Antibody Fv variants against a HicB-like antitoxin

The target is a HicB-like antitoxin domain-containing protein from Chloroflexota.

Target sequence: MSKLVIPVEIEPLEEGGYLAACDAIQGCHAEGETVAEALENLEDVARILLELRREDGLPFPENLQPLEPGAVIKAQLVVTVAE

Starting Fv, numbered sequentially along each chain: VH: EVQLVESGGGLVQPGGSLRLSCAASGFTFSDFILNWVRQAPGKGLEWVGEIFKRRGVTTTHYAESVKGRFTISRDDSKNSLYLQMNSLKTEDTAVYYCARGVLVPGVRGVYPGLFDPWGQGTTVTVSS VL: DIVMTQTPLSLSVTPGQPASISCKSSQSVQLSHGNNILNWVLQKPGQSPQRLIYEASLRASGVPDRFSGSGSGTDFTLKISRVEAEDVGVYYCMQGFSPVTFGQGTKLEIK

Predicted starting complex, target first:
């Protein structure tokens, strides 16, 4: 069992909620009502898409980085603050 | 190779019961949505229902035509999907397929995106 | 339930000629950011259904590039640029919101 780090972009949607996407993996996108939900959903989609590529004998889309012990993952959060 | 094989079809009288099985191999069974789809003789495809497990929670959904009569279950330790059919009607006569679905998470829930593979089907005939 | 309507229901095509199948849904099958939860499935004579197109336009692995899907929202099209004998069968559109629903099917035959 291996762990991979994938690049993600998240954008707010006009109707509310968020879209997360990983352009390195074809078809890899997911929505959520919060950033956290969008990321959880994207993780599920990414895992499934990579498993399907492996079943078809296809290489992973790009050099995805393995997660190394002691690695730092940098992230940004959206915080709502009262006036 | 990824494979689904249905079994348990047969002839049954109206009001009877039957249990179908679908044996899976070649993939991580617990990661996918599983579906039952049926096809009456000479007719198109009709979705029967789905079962999936996400974050420890098992969810099932059923077509209105079978709700309350059919029960979908899965045993991840045996890589098996089941369809318990009770109170069978002549309109339940069909070839029954199992199909693997992929989760497509969205704003309001989870949607199956792709049905692949499909099994070869098992025939259920409900007739007096 | 989202009703899926296919046209035509039957199509007879000379080999090498294009074919086009329309699928219309009673409600949008497009997620708020643009993805369409719309698939195309082929059932060849005597066989179980098989994957063709997902998310309206993406070909499944192993599907020849003469198959293409397009459309968004409620209106979708499957095109075969040059029909071959192996393409005969019944084509279904399918939307992936629960409850999942299929179109009536379009039977493709060689003339």
């Amino acid at each position: 069992m291996s762990k991979l780090v994938i690049p993600v972009e998240i954008e707010p949607l006009e109707e509310g909620g968020y879209l997360a996407a990983c352009d390195a993996i074809q078809g890899c996108h997911a929505e959520g009502e919060t950033v956290a939900e969008a990321l959880e959903n994207l993780e599920d989609v990414a895992r499934i898409l990579l498993e399907l590529r492996r079943e078809d004998g296809l290489p992973f889309p790009e050099n995805l980085q393995p997660l190394e012990p002691g690695a730092v993952i940098k992230a940004q959060l959206v915080v709502t603050v009262a006036e | 190779e990824v494979q689904l094989v249905e079994s348990g079809g047969g002839l049954v009288q109206p009001g009877g019961s039957l249990r179908l099985s679908c044996a899976a191999s070649g993939f991580t069974f617990s990661d996918f949505i599983l579906n039952w789809v049926r096809q009456a003789p000479g007719k198109g495809l009709e979705w029967v229902g789905e079962i999936f497990k996400r974050r420890g929670v098992t969810t099932t959904h059923y077509a209105e035509s079978v709700k309350g009569r059919f029960t979908i279950s899965r045993d991840d330790s045996k890589n098996s999907l089941y369809l318990q059919m009770n109170s069978l009607k002549t309109e339940d006569t069909a070839v029954y397929y199992c199909a693997r679905g992929v989760l497509v998470p969205g704003v309001r829930g989870v949607y199956p995106g792709l049905f692949d593979p499909w099994g070869q089907g098992t025939t259920v005939t409900v007739s007096s | 339930d989202i009703v899926m309507t296919q046209t035509p229901l039957s199509l007879s095509v000379t080999p090498g000629q294009p074919a086009s199948i329309s699928c219309k849904s009673s409600q949008s099958v497009q997620l708020s950011h643009g993805n369409n939860i719309l698939n195309w499935v082929l059932q060849k004579p005597g066989q179980s259904p098989q994957r063709l197109i997902y998310e309206a336009s993406l070909r499944a692995s192993g599907v020849p590039d003469r198959f293409s899907g397009s459309g968004s929202g409620t209106d979708f099209t499957l095109k075969i640029s040059r029909v071959e004998a192996e393409d005969v069968g019944v084509y279904y559109c399918m939307q992936g919101f629960s409850p999942v629903t299929f179109g009536q099917g379009t039977k493709l035959e060689i003339k």

Every structure and binding outcome here comes from computed models of the interface, not from measurement.

Introduced into the starting Fv, light-chain E55D gives a predicted affinity that is about the same. The CDR-L2 glutamate only grazes target G27 and H29, and the shorter aspartate keeps the charge but makes no lasting contact. There seems to be little to lose, and the starting Fv remains the parent, the best design so far.

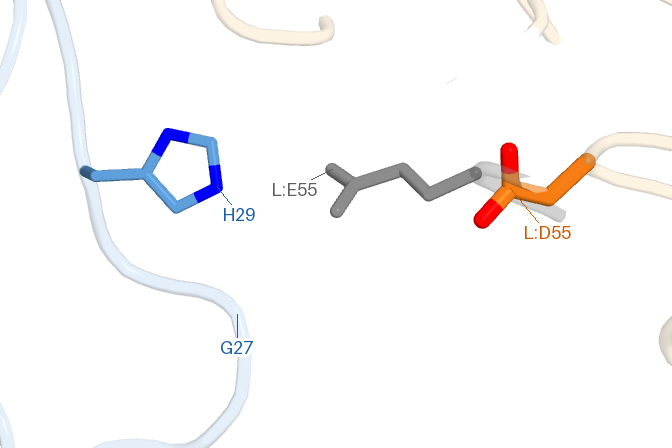
Light-chain E55D near target G27 and H29, with the old side chain in gray, the new one in orange and target residues in blue. The close-ups each come from a single predicted structure, whose polar contacts are dashed; the description keeps to bonds found in a majority of the models.

As far as predicted binding goes, light-chain N35F is beneficial. In CDR-L1, the asparagine hydrogen-bonds to target H29 and rests against it. Phenylalanine gives up that bond but lies against both H29 and target L19, while light-chain Y54 gains a hydrogen bond to target Q26. Covering the leucine with a nonpolar ring probably outweighs the lost bond. This candidate becomes the parent.

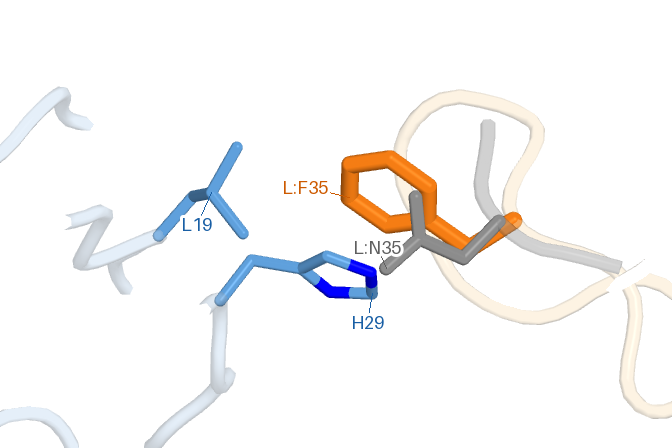
Light-chain N35F with target L19 and H29.

Swapped into that parent, light-chain H33S greatly boosts modelled binding. Here the CDR-L1 histidine touches target L13 and L19, without the hydrogen bonds to target E31 that it made in the starting Fv. Serine leaves L13, keeps L19 and settles against E31, forming hydrogen bonds that involve both backbone and side chain. Light-chain L31 also meets E31, although light-chain S32 loses a hydrogen bond to it. A small polar residue may let the loop fit this target strand more closely. The substitution is carried forward.

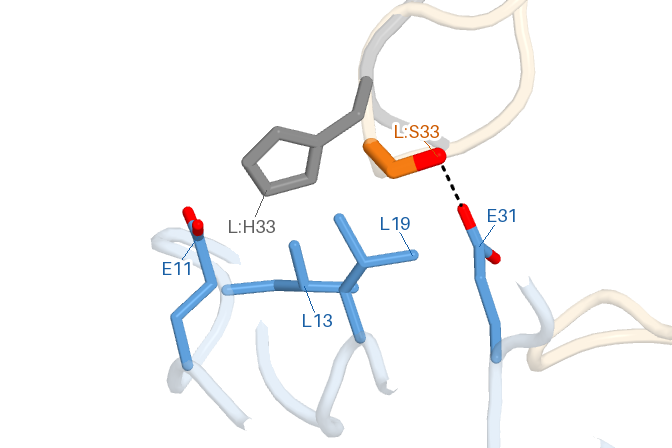
Light-chain H33S with target L13, L19 and E31.

At the same position, light-chain S33Y gives a predicted affinity that is severely compromised. Tyrosine reaches target L13, L19, H29 and E31 and hydrogen-bonds to H29, but serine's bonds to E31 disappear. So does the backbone hydrogen bond between heavy-chain P105 and target E31. The bulky ring touches more of the target yet appears to disturb the fit of the neighboring CDR-H3, so serine stays.

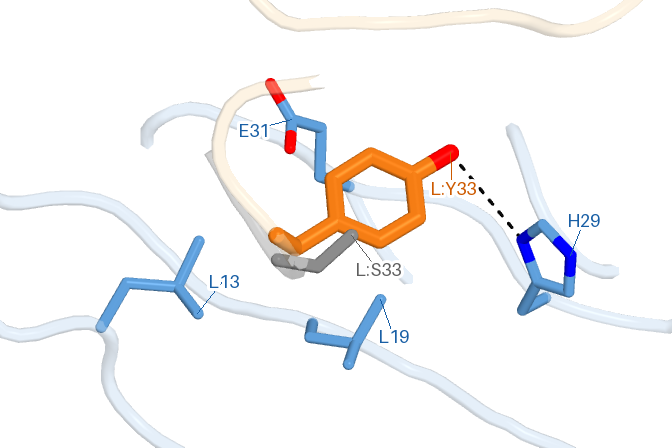
Light-chain S33Y with target L13, L19, H29 and E31.

For computed binding, heavy-chain R55K is detrimental. This CDR-H2 arginine forms salt bridges with target E40 and D44, about a helical turn apart, whereas lysine holds only E40. Arginine's broad guanidinium group is better shaped to span neighboring carboxylates, and losing D44 is the likely cost. The parent keeps arginine.

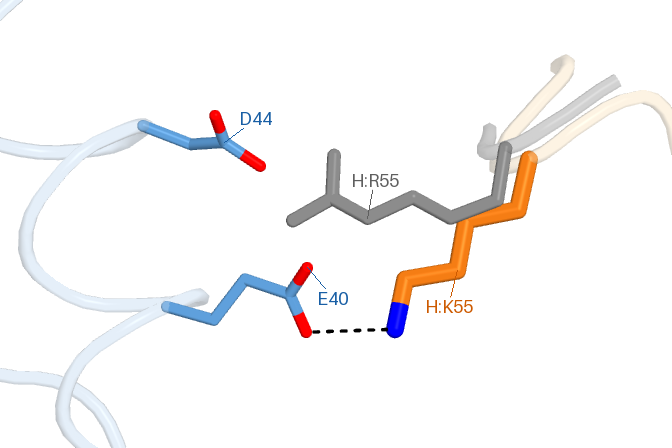
Heavy-chain R55K with target E40 and D44.

Placed in the parent, heavy-chain R100Y sharply impairs predicted binding. The CDR-H3 arginine forms a salt bridge with E55 on a target helix, which an uncharged tyrosine cannot reproduce. That loss is a plausible cause, but the candidate cannot be placed reliably on the target, so its contacts are unknown. It is dropped.

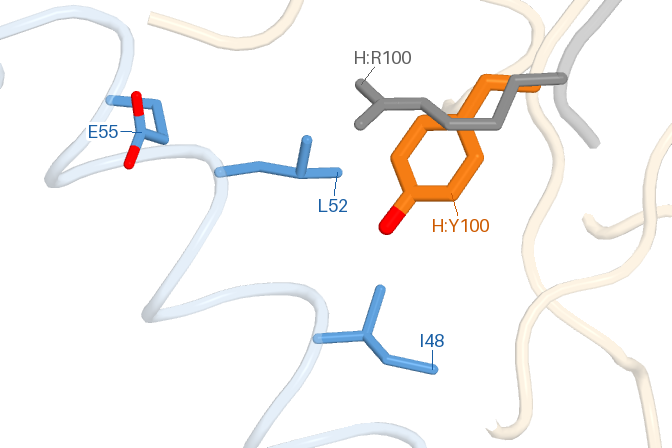
Heavy-chain R100Y with target I48, L52 and E55.

With light-chain E55R, the expected affinity is much weaker. In the current parent, this glutamate rests against target H29 and hydrogen-bonds to it. Arginine reverses the charge and adds length, either of which might be unwelcome beside the histidine. The modelled complex is too uncertain to say which, and glutamate is retained.

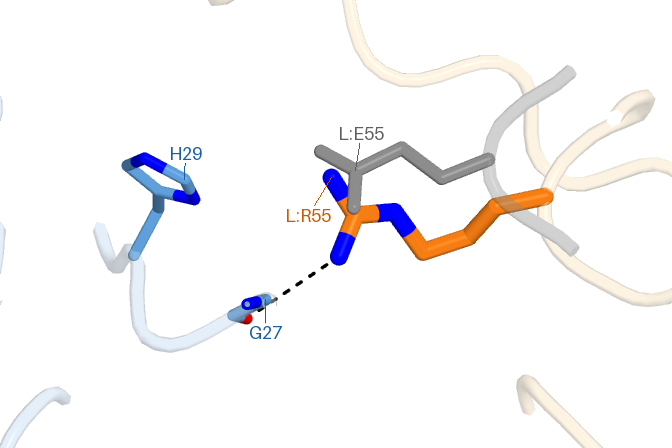
Light-chain E55R with target G27 and H29.

In terms of predicted binding, heavy-chain G106D is highly detrimental. The CDR-H3 glycine just brushes target E31, and aspartate puts a negative charge beside that carboxylate. Heavy-chain V107 and light-chain L31 both lose contact with E31. Repulsion is the natural inference, though the loop may also need glycine's flexibility. The parent is unchanged.

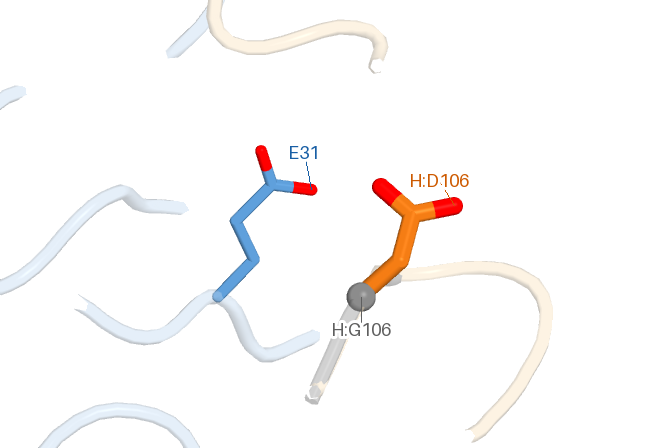
Heavy-chain G106D with target E31.

Swapped into the parent, heavy-chain P105F boosts computed binding. The CDR-H3 proline sits against target A30, N41 and V45, with a backbone-to-backbone hydrogen bond to target E31. Phenylalanine keeps all of this and also reaches target D44, probably filling the space between strand and helix more fully. Heavy-chain R55 loses its salt bridge to D44, but the candidate still comes out ahead and becomes the parent.

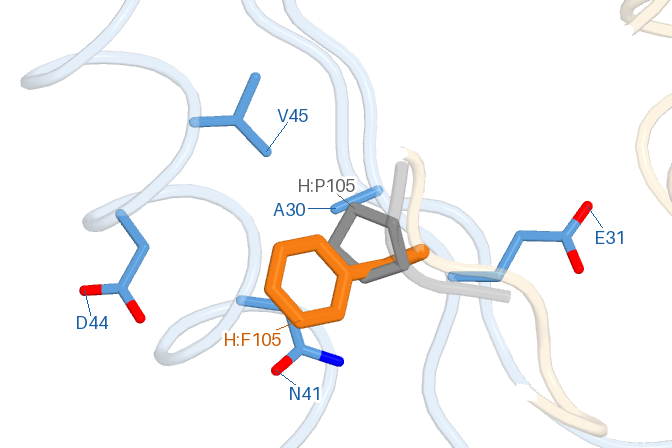
Heavy-chain P105F with target A30, E31, N41, D44 and V45.

Introduced into this new parent, heavy-chain R55K leaves predicted affinity essentially conserved. Arginine now pairs only with target E40, and lysine does the same. This fits the idea that the earlier penalty came from losing target D44, and it shows how a substitution's effect depends on its surroundings. With no clear gain, arginine stays.

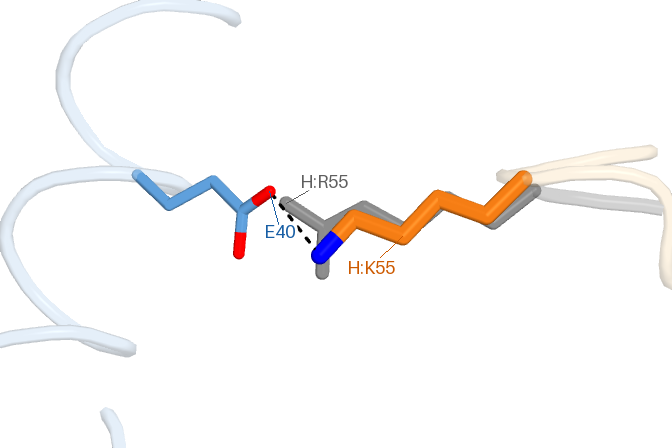
Heavy-chain R55K with target E40.

As far as modelled binding goes, heavy-chain L34M is neutral. Neither leucine nor methionine at this CDR-H1 position makes a persistent contact with the target, so exchanging similar hydrophobic side chains presumably leaves the interface alone. The substitution is not kept.

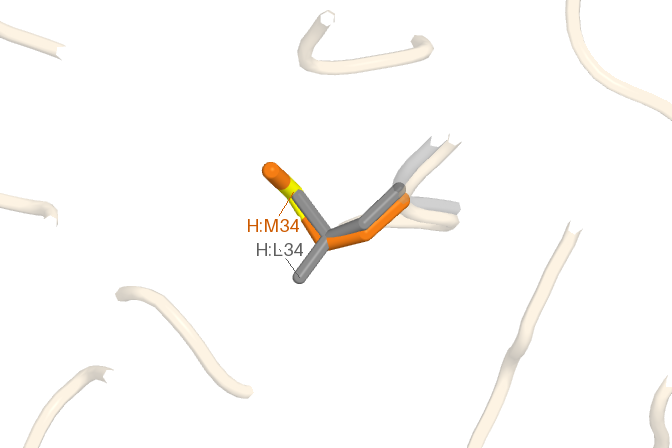
Heavy-chain L34M, with no target residue near enough to draw.

Made in the parent, light-chain F97Y does not appreciably alter predicted binding. This CDR-L3 ring does not engage the target consistently, and the added hydroxyl finds no partner there. Phenylalanine remains.

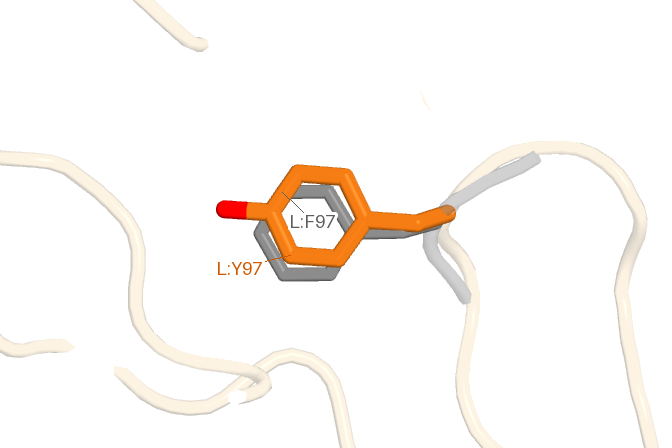
Light-chain F97Y, with no target residue within drawing range.

Heavy-chain R54N gives a computed affinity that is roughly conserved. The CDR-H2 arginine hydrogen-bonds to target N41 and forms a salt bridge with target D44, while asparagine has no stable contact. The contacts do not explain why that loss costs so little, a reminder that a modelled salt bridge need not be an important one. The parent keeps arginine.

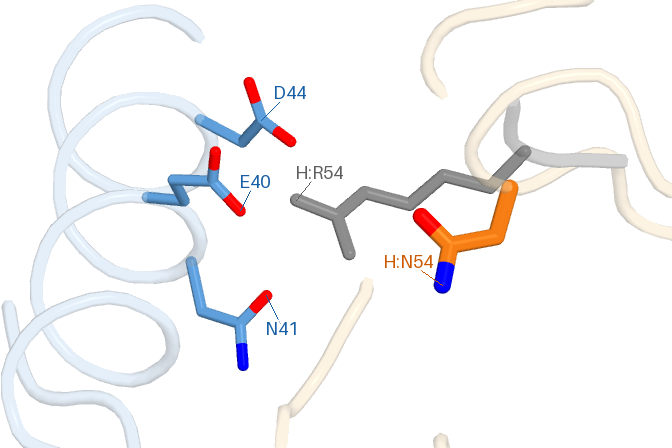
Heavy-chain R54N with target E40, N41 and D44.

For predicted binding, heavy-chain R100I is strongly detrimental. The salt bridge to target E55 goes, and isoleucine makes no lasting contact in its place. Elsewhere, light-chain S32 loses its backbone hydrogen bond to target E31, and light-chain S61 comes away from target D56. Together with the tyrosine result, this suggests that the charge pair helps seat the whole Fv. The candidate is discarded.

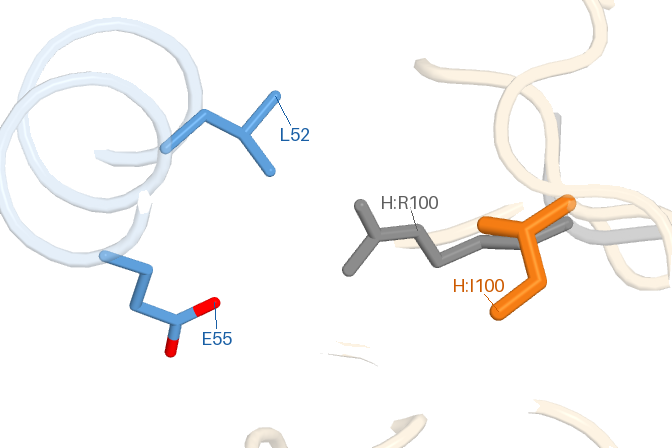
Heavy-chain R100I with target L52 and E55.

Swapped into the parent, heavy-chain R55H leaves expected binding about where it was. Histidine replaces the salt bridge to target E40 with a hydrogen bond. Once this position no longer reaches target D44, a polar contact with E40 seems to serve about as well as a charged one. The parent stands.

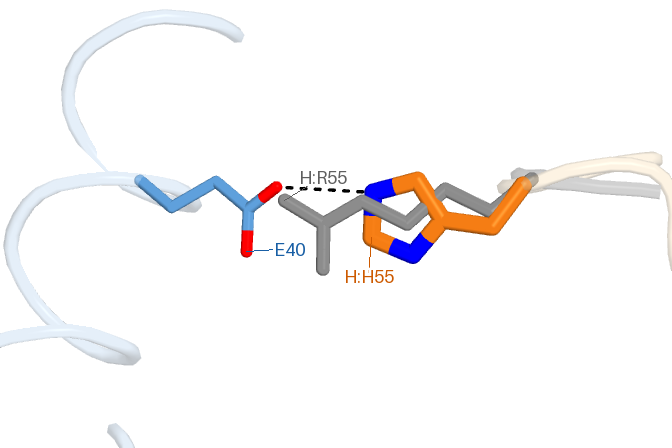
Heavy-chain R55H with target E40.

The best design overall is light-chain H33S + light-chain N35F + heavy-chain P105F. It is predicted to bind far better than the starting Fv, and its interface is modelled with confidence.

Final sequence: VH: EVQLVESGGGLVQPGGSLRLSCAASGFTFSDFILNWVRQAPGKGLEWVGEIFKRRGVTTTHYAESVKGRFTISRDDSKNSLYLQMNSLKTEDTAVYYCARGVLVFGVRGVYPGLFDPWGQGTTVTVSS VL: DIVMTQTPLSLSVTPGQPASISCKSSQSVQLSSGFNILNWVLQKPGQSPQRLIYEASLRASGVPDRFSGSGSGTDFTLKISRVEAEDVGVYYCMQGFSPVTFGQGTKLEIK

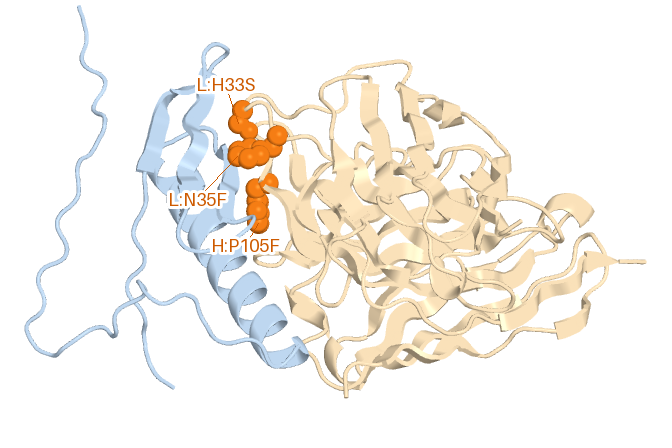
The whole final complex, with the target in pale blue, the Fv in pale orange and the side chains that differ from the start as orange spheres.

Along the target's strands, the predictions favor a small hydrogen-bonding serine at light-chain 33 beside target E31, and a phenylalanine at light-chain 35 over target L19 and H29. Between strand and helix, they favor a large hydrophobic ring at heavy-chain 105, against target A30, N41, D44 and V45, with its backbone bonded to E31. They also favor keeping arginine at heavy-chain 100 for target E55, and an acidic residue at light-chain 55 near target H29.

With heavy-chain F105 in place, heavy-chain 54 and 55 tolerate the polar replacements tried, and conservative changes at heavy-chain 34 and light-chain 97 make little predicted difference. The models argue against a bulky ring at light-chain 33, a negative charge at heavy-chain 106 next to target E31, arginine at light-chain 55, and a hydrophobic or aromatic replacement for heavy-chain R100.